# Editing an antibody Fv against ribosomal RNA large subunit methyltransferase H

The target is ribosomal RNA large subunit methyltransferase H from Zymomonas mobilis subsp. mobilis.

Target sequence: MKIHIIARGRIGRSPEGELVERYMKRLSWPYRITELPDRASNAPLPPAPPHSITVAMDEKGKTWRSMEFAQKIGNWQDEGRSEIRFLIGAADGLREEERAAADMYFAFGAATWPHMLARAMLAEQLWRASAILSGHPYHREG

Starting Fv, numbered sequentially along each chain: VH: QVQLVQSGAEVKKPGSSVKVSCKASGGTLVNYPVHWVRQAPGQGLEWIGRILASKDETNYNQKFKGRATITADKSTSTAYMELSSLRSEDTAVYYCARVQYSLLGAMAYWGQGTLVTVSS VL: QIQLTQSPSSLSASVGDRVTITCSASSSVNLFYWYQQKPGKAPKAWIYYASSLVSGVPSRFSGSGSGTDYTLTISSLQPEDFATYYCQQLSSSTVTFGGGTKVEIK

This is the structural model for those sequences.
């Protein structure tokens, strides 16, 4: 199973970009990050592989505790899903066609987050899920 | 459905080594932690160690460090546990177990067990 | 290294009795499991995440606890519940089992 982050906008050497790199390199899964142009009118999403899941990062999406998020990923891994794709829109959010391509919607609580910080938060949550599923150390919430 | 098939029973002399194999059918071991657990006659379960082959990561119970070596062959989806410098106290049934991630890493699939008898 | 102290080591009870098994960890644990083992058989995953039943486990079984103290309860013991039950923790990619509780039916 592969993790694929598909995000609009270049994160560069920002503090958020350093966090993304730090967390993603610790994952127990193979991963890829695809950065699409913010304003390219014809920059389509990469085609979805067979047996993949596409999750849109959207403030109106469902919220899960870290253990629930880990269990969702664990279910997909046990089902033999080839790739889990996470879509992060530009500063103005996801396009309608990107929302239509998603199998589900996920949010980091009720608050609105800058899209580059949301990318770093996703990377941290993916690392935390990989740690939970493999039994590596992580801080317990609560 | 995933099934784990272990190598057959072995009788060993003290001071020798044993290598037990665990092969998956109907699934894979490569992307899953695979644990080795033993049970001496009339005793409880004792964890030996685990391997995550996709990351070349191993972790051992400190009691077995220096004696146990856990490896895997990714191409055949087979895990191995080798125990050296065998003693009579190492007489046990040796199990391999693969986790299920939807159960948050519970050991859901167990091999049939391999009896290793260490006697003079 | 986290130690699990399981109690009692054995018990006898009648069909219909409420049975409680406890497991105490030497320090706080994150992931906690129970296994059932019948003689001559490999263990079976029974309860995961302290309280979630594995598919097919009868609803008379329950698990509870957090931190260091965990409990497995059988609300109305049945003859097929004769087995040894083991608690297990997972922390820092290492595993510890409790010593087991043998449940015998009178």
């Amino acid at each position: 199973m592969k993790i694929h982050i598909i995000a609009r906008g270049r994160i560069g050497r920002s503090p958020e970009g350093e966090l993304v790199e730090r967390y993603m390199k610790r994952l127990s899964w193979p991963y890829r990050i695809t950065e699409l142009p913010d304003r390219a009118s014809n920059a389509p999403l990469p085609p979805a592989p067979p047996h993949s899941i596409t999750v849109a990062m959207d403030e109106k999406g469902k919220t899960w505790r870290s253990m629930e998020f880990a269990q969702k990923i664990g279910n997909w891994q046990d089902e033999g899903r080839s790739e889990i794709r996470f879509l992060i829109g530009a500063a103005d959010g996801l396009r309608e066609e990107e929302r239509a391509a998603a199998d589900m919607y996920f949010a980091f609580g009720a608050a609105t987050w800058p899209h580059m910080l949301a990318r770093a938060m996703l990377a941290e949550q993916l690392w935390r899920a990989s740690a939970i599923l493999s039994g590596h150390p992580y801080h317990r919430e609560g | 459905q995933v099934q784990l098939v272990q190598s057959g029973a072995e009788v060993k002399k003290p001071g020798s080594s044993v290598k037990v194999s665990c092969k998956a059918s109907g699934g894979t071991l490569v992307n899953y932690p695979v644990h080795w657990v033993r049970q001496a006659p009339g005793q409880g379960l004792e964890w030996i160690g685990r391997i995550l082959a996709s990351k070349d990561e191993t972790n051992y119970n400190q009691k077995f460090k220096g004696r146990a070596t856990i490896t895997a062959d990714k191409s055949t989806s087979t895990a191995y546990m080798e125990l050296s410098s065998l003693r009579s106290e190492d007489t046990a049934v040796y199990y391999c177990a693969r986790v299920q991630y939807s159960l948050l890493g519970a050991m859901a699939y167990w091999g049939q067990g391999t009896l290793v008898t260490v006697s003079s | 290294q986290i130690q699990l102290t399981q109690s009692p080591s054995s018990l006898s009870a009648s069909v219909g009795d409420r049975v409680t098994i406890t497991c105490s960890a030497s320090s706080s644990v994150n992931l906690f499991y129970w296994y059932q083992q019948k003689p001559g058989k490999a263990p079976k995953a029974w309860i995961y995440y302290a309280s979630s039943l594995v598919s097919g486990v009868p609803s008379r079984f329950s698990g509870s606890g957090s931190g260091t103290d965990y409990t497995l309860t059988i609300s109305s013991l049945q003859p097929e519940d004769f087995a040894t039950y083991y608690c297990q923790q997972l922390s820092s990619s290492t595993v510890t089992f409790g010593g087991g509780t043998k449940v015998e039916i009178k």

All structures and outcomes here are computed rather than measured, and real binding may differ.

Step 1. VH Q100N, in CDR-H3, makes no appreciable difference to predicted complex formation. The glutamine only grazes target D78, and so does asparagine, which offers the same amide on a shorter side chain. Elsewhere, VL S92 loses its packing against target P137. One marginal contact seems to serve about as well as another, and the starting design remains the current lead.

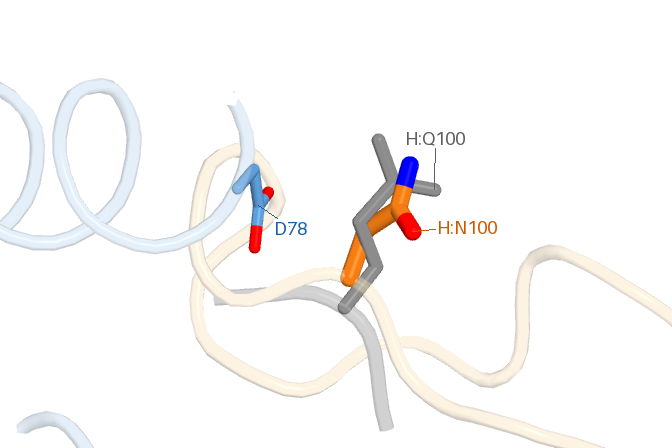
VH Q100N beside target D78, with the old side chain in gray, the new one in orange and the target in blue. Each close-up shows one of several predicted models, with close polar atoms joined by dashes; the discussion ignores those that don't recur across predictions.

Step 2. Should VH Y101K/VL S92I be adopted, the target is expected to be held far more weakly. In the current lead, VH Y101 lies against target G74, Q77 and L133, and its backbone hydrogen-bonds to target D78. VL S92, in CDR-L3, shares a backbone-to-backbone hydrogen bond with target G135 and touches target P137. The variant cannot be placed reliably on the target. A charged, flexible lysine may be a poor substitute for a broad ring, but the isoleucine could also be responsible. Both edits are dropped.

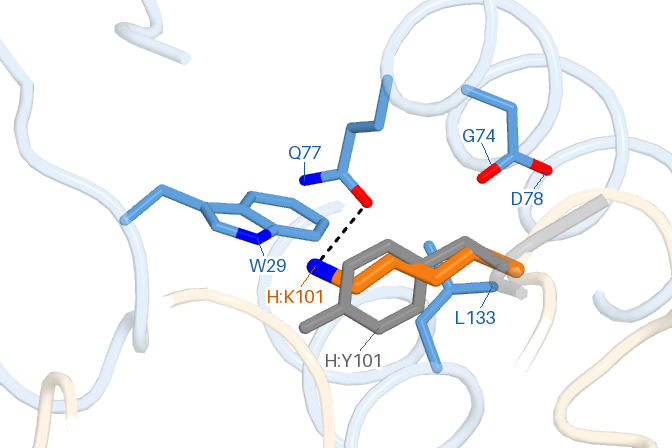
VH Y101K with target W29, G74, Q77, D78 and L133.

Step 3. With VH N31T/L104F, predicted binding comes out weaker than for the current lead. Beforehand, VH N31 in CDR-H1 just brushes target Q77, while VH L104 in CDR-H3 rests on target Q71. The new arrangement is too uncertain for its contacts to be read. A rigid phenylalanine might fit the target helix less easily than leucine, although the effects of the two edits cannot be separated. Neither is kept.

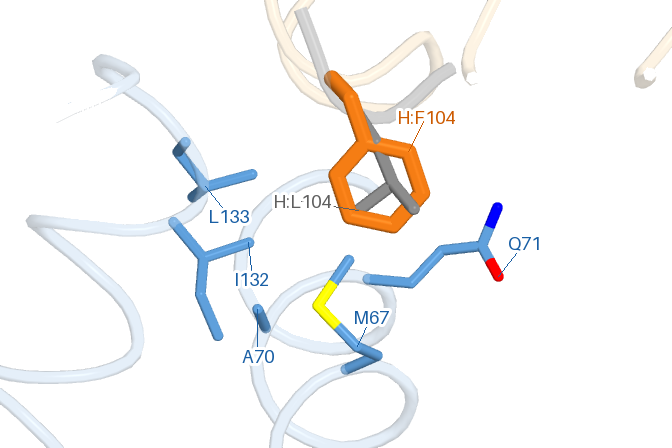
VH L104F with target M67, A70, Q71, I132 and L133.

Step 4. The VL N30F variant gains predicted affinity. At this CDR-L1 position, asparagine contacts only target Y138, whereas phenylalanine also reaches target M67 and I132. These side chains offer a largely nonpolar surface, which an aromatic ring probably covers better than a small amide. Across the interface, VH R50 gains a hydrogen bond to the backbone of target S134, and VH L104 picks up target A70. The variant becomes the current lead.

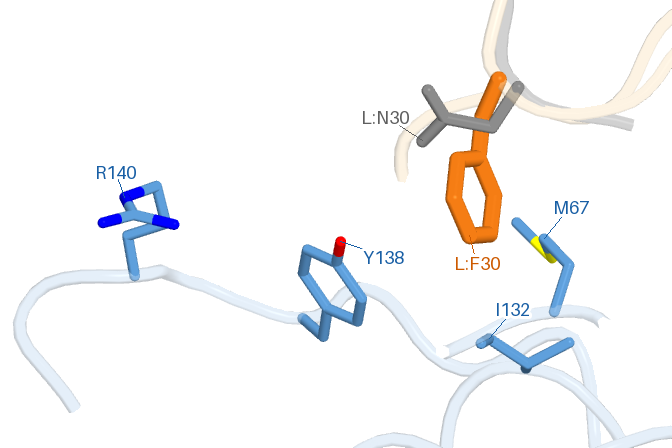
VL N30F with target M67, I132, Y138 and R140.

Step 5. For VH K55T, the computed consequence for complex formation is essentially no change. The CDR-H2 lysine leans on S28 in a target loop, while the shorter threonine finds no lasting contact. VH L104 also lets go of target A70. Neither lost contact appears to contribute much, but the edit brings no advantage and is not carried forward.

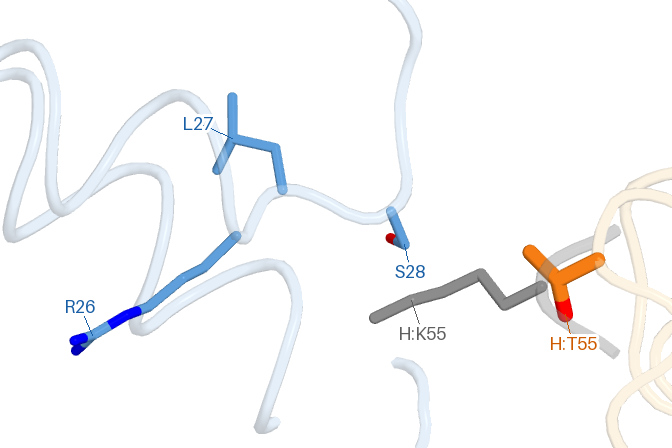
VH K55T beside target R26, L27 and S28.

Step 6. If VL F30Y/S92W is adopted, the target is predicted to be held more weakly. VL F30 sits on target M67, I132 and Y138, but the tyrosine lies along target G135, H136 and P137 instead. VL S92, which only skims target P137 in the current lead, becomes a tryptophan that presses on target H136 and P137 and bonds backbone to backbone with target G135. Both rings thus gather on the same loop, which may not repay leaving the nonpolar patch. Either edit could drive that shift, and the current lead stays.

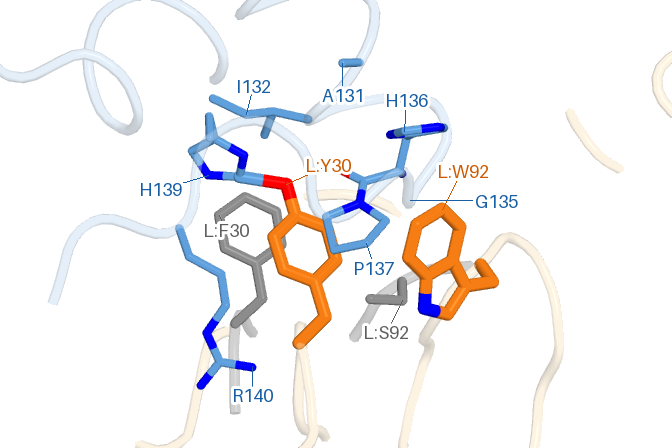
VL F30Y/S92W with target I132, G135, H136 and P137 and their neighbors.

Step 7. With VH R50D/K55Y, both in CDR-H2, modelled binding is weaker than for the current lead. VH position 50 exchanges a hydrogen bond to the backbone of target S134 for one to target H136. The tyrosine keeps the lysine's packing on target S28 and adds hydrogen bonds to the backbone of target S28 and W29. VH L104 also gains target M67 and I132, and VL F30 gains target A131. These added contacts do not explain the loss. Reversing the charge at VH position 50 is one possible cause, and the pair is discarded.

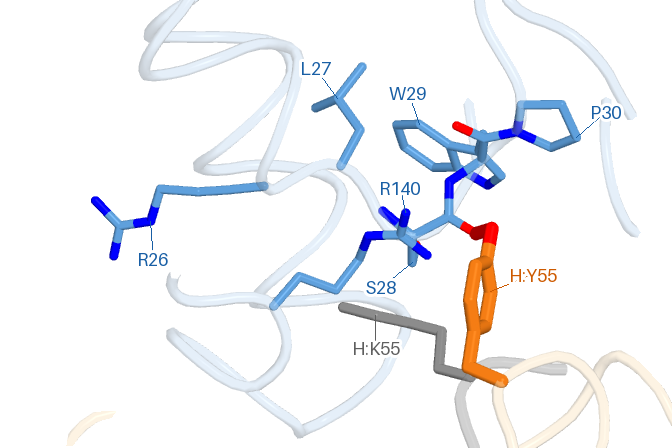
VH K55Y with target R26, L27, S28, W29 and P30.

Step 8. The VH R50N/Q100H variant loses a great deal of predicted affinity. In the current lead, VH R50 bonds to the backbone of target S134 and VH Q100 scarcely meets target D78. No dependable bound structure emerges for the variant. Asparagine may be too short to replace the arginine, or histidine may sit badly in CDR-H3, and this step alone cannot say which. Both edits are left behind.

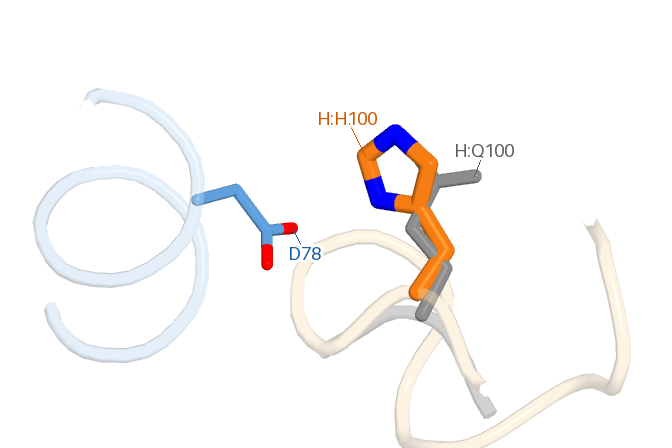
VH Q100H, one edit of the pair, beside target D78.

Step 9. VH Q100H on its own brings a large loss in predicted complex formation. Again the glutamine's faint contact with target D78 gives way to a complex that cannot be modelled with confidence. Histidine is therefore enough to account for the previous result, which leaves the effect of VH R50N unknown. Since asparagine is tolerated here, the trouble plausibly lies in the shape or chemistry of the imidazole ring. Even a residue that hardly touches the target can be sensitive to editing. The current lead is unchanged.

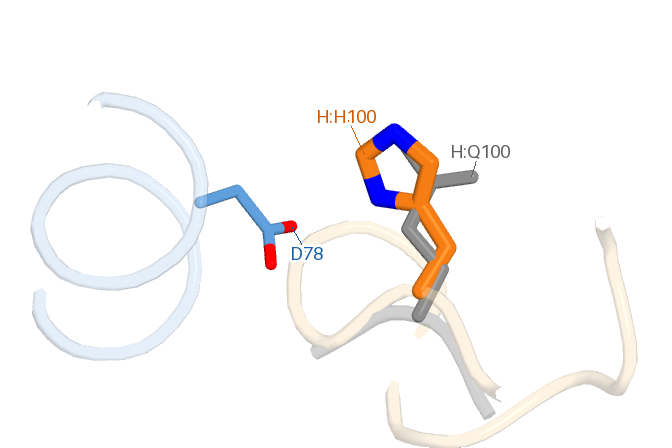
VH Q100H as a single edit, beside target D78.

Step 10. Should VH Y101P be adopted, the expected hold on the target is much weaker. Proline still meets target G74 and Q77, but it loses the tyrosine's contact with target L133 and the backbone hydrogen bond to target D78. This fits its chemistry, since proline has little reach and no backbone NH to donate. VH S102 gains packing on target D78, but the hydrogen bonds from VH Y32 to target D78 and from VH R50 to target S134 disappear. The disturbance seems to spread beyond CDR-H3, and the tyrosine is retained.

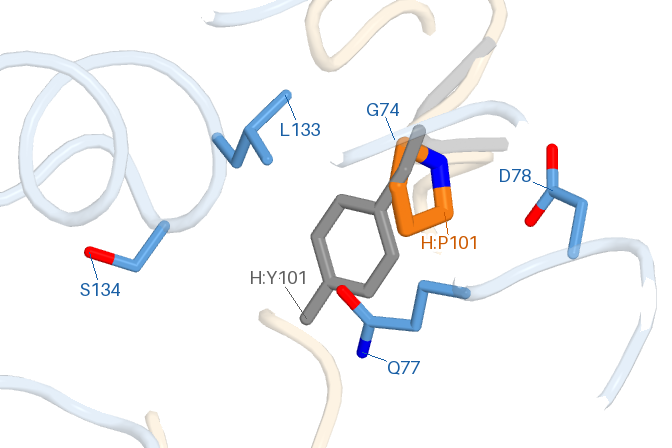
VH Y101P with target G74, Q77, D78, L133 and S134.

Step 11. With VH Y32R/K55Y, computed binding comes out far weaker than for the current lead. Before the edits, VH Y32 in CDR-H1 hydrogen-bonds to target D78 and VH K55 touches target S28. Afterward, the position of the Fv is uncertain. Arginine might look like a natural partner for aspartate, but it may not reproduce the geometry of the tyrosine's bond. That reading is tentative, because VH K55Y has now appeared in two unfavorable pairs and could share the blame. Neither edit is taken up.

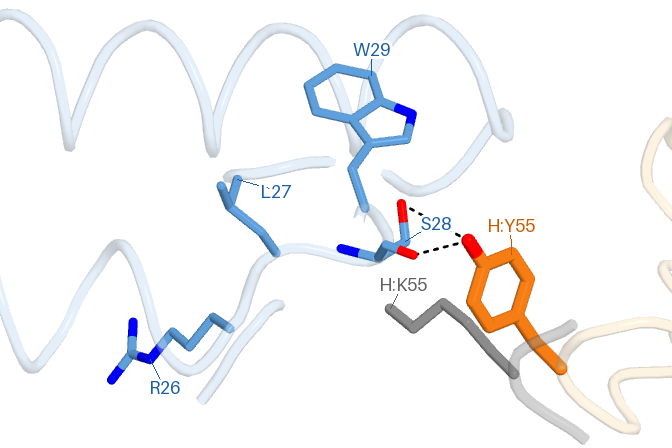
VH K55Y beside target R26, L27, S28 and W29.

Step 12. The VL Y48N/L90M variant suffers a steep fall in predicted affinity. VL Y48, a framework residue, hydrogen-bonds to target Q71 in the current lead, and VL L90 in CDR-L3 fits against target G135. The variant yields no trustworthy contacts to compare. Asparagine probably cannot span the distance that tyrosine does, and methionine may pack less snugly than leucine, but neither is tested alone. Both original residues stay.

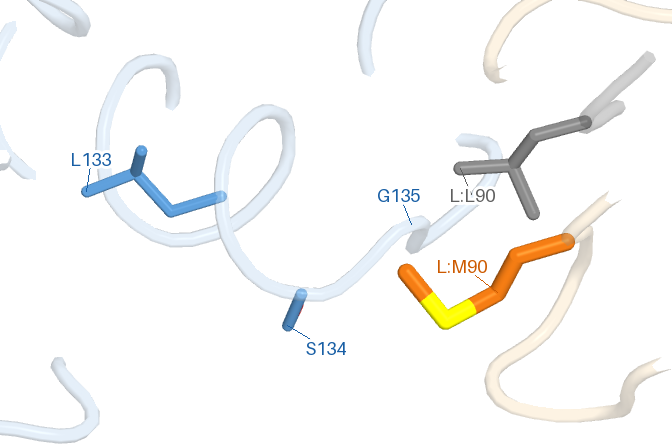
VL L90M with target L133, S134 and G135.

Step 13. For VH P33F/S102T, the predicted consequence for complex formation is a gain. In CDR-H1, phenylalanine rests on target S134, as the proline does. In CDR-H3, threonine preserves the serine's hydrogen bonds to target Q71 and D78 and its packing on target N75, and adds a hydrogen bond to that asparagine. VH N31 and Y32 each gain a hydrogen bond to target Q77, and VL F30 reaches target G135. In exchange, VL Y48 loses its bond to target Q71, VL L31 leaves target M67, and VH L104 leaves target A70. CDR-H1 may now sit better against the target helix, though the credit cannot be divided between the edits. This variant becomes the current lead.

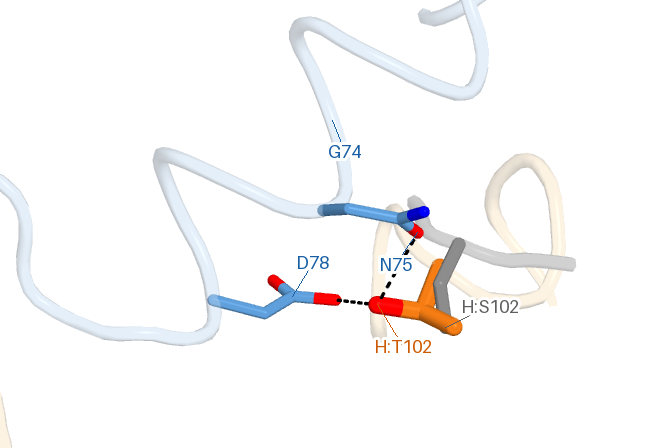
VH S102T with target G74, N75 and D78.

Step 14. If VH Q100L/T102S is adopted, the target is predicted to be held more tightly. Leucine packs against target D78, which the glutamine only grazes. The restored serine gives up the hydrogen bond to target N75, keeps those to target Q71 and D78, and adds packing on the aspartate. VL Y48 recovers its bond to target Q71, while VL F30 gains target Y138 and loses target M67. Leucine may help by shielding the hydrogen bonds around target D78 from water, but its effect is not isolated. Both edits are carried forward.

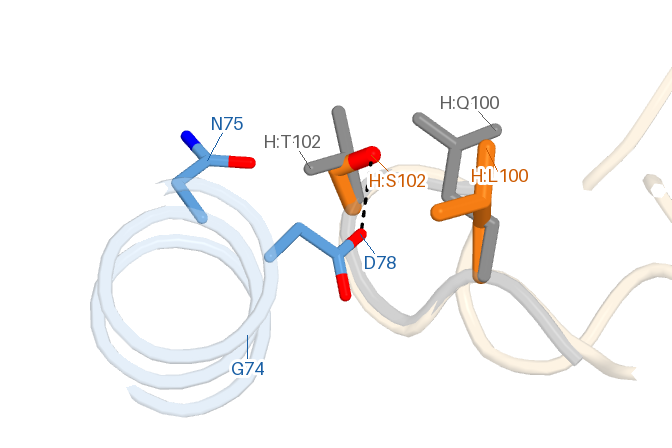
VH Q100L/T102S with target G74, N75 and D78.

The best design overall is the one from step 14, which differs from the start by VH P33F/Q100L and VL N30F. Its predicted binding is far stronger than that of the starting Fv, and its interface is modelled with confidence.

Final Fv: VH: QVQLVQSGAEVKKPGSSVKVSCKASGGTLVNYFVHWVRQAPGQGLEWIGRILASKDETNYNQKFKGRATITADKSTSTAYMELSSLRSEDTAVYYCARVLYSLLGAMAYWGQGTLVTVSS VL: QIQLTQSPSSLSASVGDRVTITCSASSSVFLFYWYQQKPGKAPKAWIYYASSLVSGVPSRFSGSGSGTDYTLTISSLQPEDFATYYCQQLSSSTVTFGGGTKVEIK

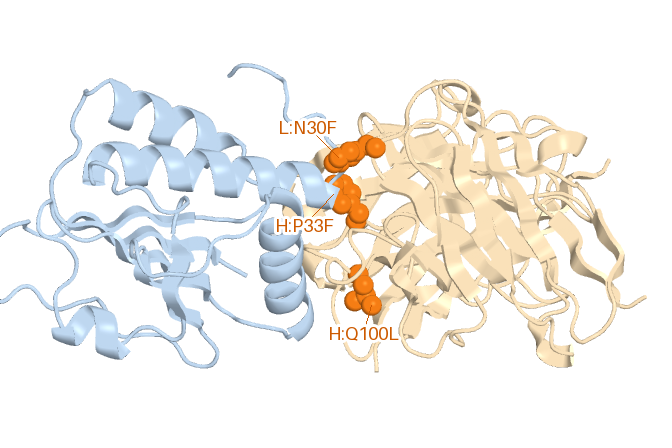
The final complex, with the target in pale blue, the Fv in pale orange, and the side chains of VH P33F/Q100L and VL N30F as orange spheres.

The predictions favor a binder centered on the target helix that carries Q71, G74, N75, Q77 and D78. Target D78 takes hydrogen bonds from VH Y32, the backbone of VH Y101, and VH S102. The preferred side chains are tyrosines at VH 32 and 101, a small hydroxyl-bearing residue at VH 102, and leucine at VH 100. VH L104 and VL Y48 complete this surface at target Q71.

The second area runs from target I132 to Y138. Here the clearest computed gain comes from phenylalanine at VL 30, the only improvement traced to a single edit. VH F33 and R50 meet target S134 through packing and a hydrogen bond, respectively, while VL L90 and the backbones of VL S92 and S93 engage target G135. By contrast, the contact from VH K55 to target S28 appears dispensable.

The predictions argue most directly against histidine at VH 100 and proline at VH 101. With less certainty, because the edits come in pairs, they also disfavor positive charges in place of VH Y32 or Y101, an acid at VH 50, a ring at VH 104, a short side chain at VL 48, and bulky residues at VL 92. Overall, they favor adding nonpolar packing at selected positions while preserving the hydrogen bonds around target D78.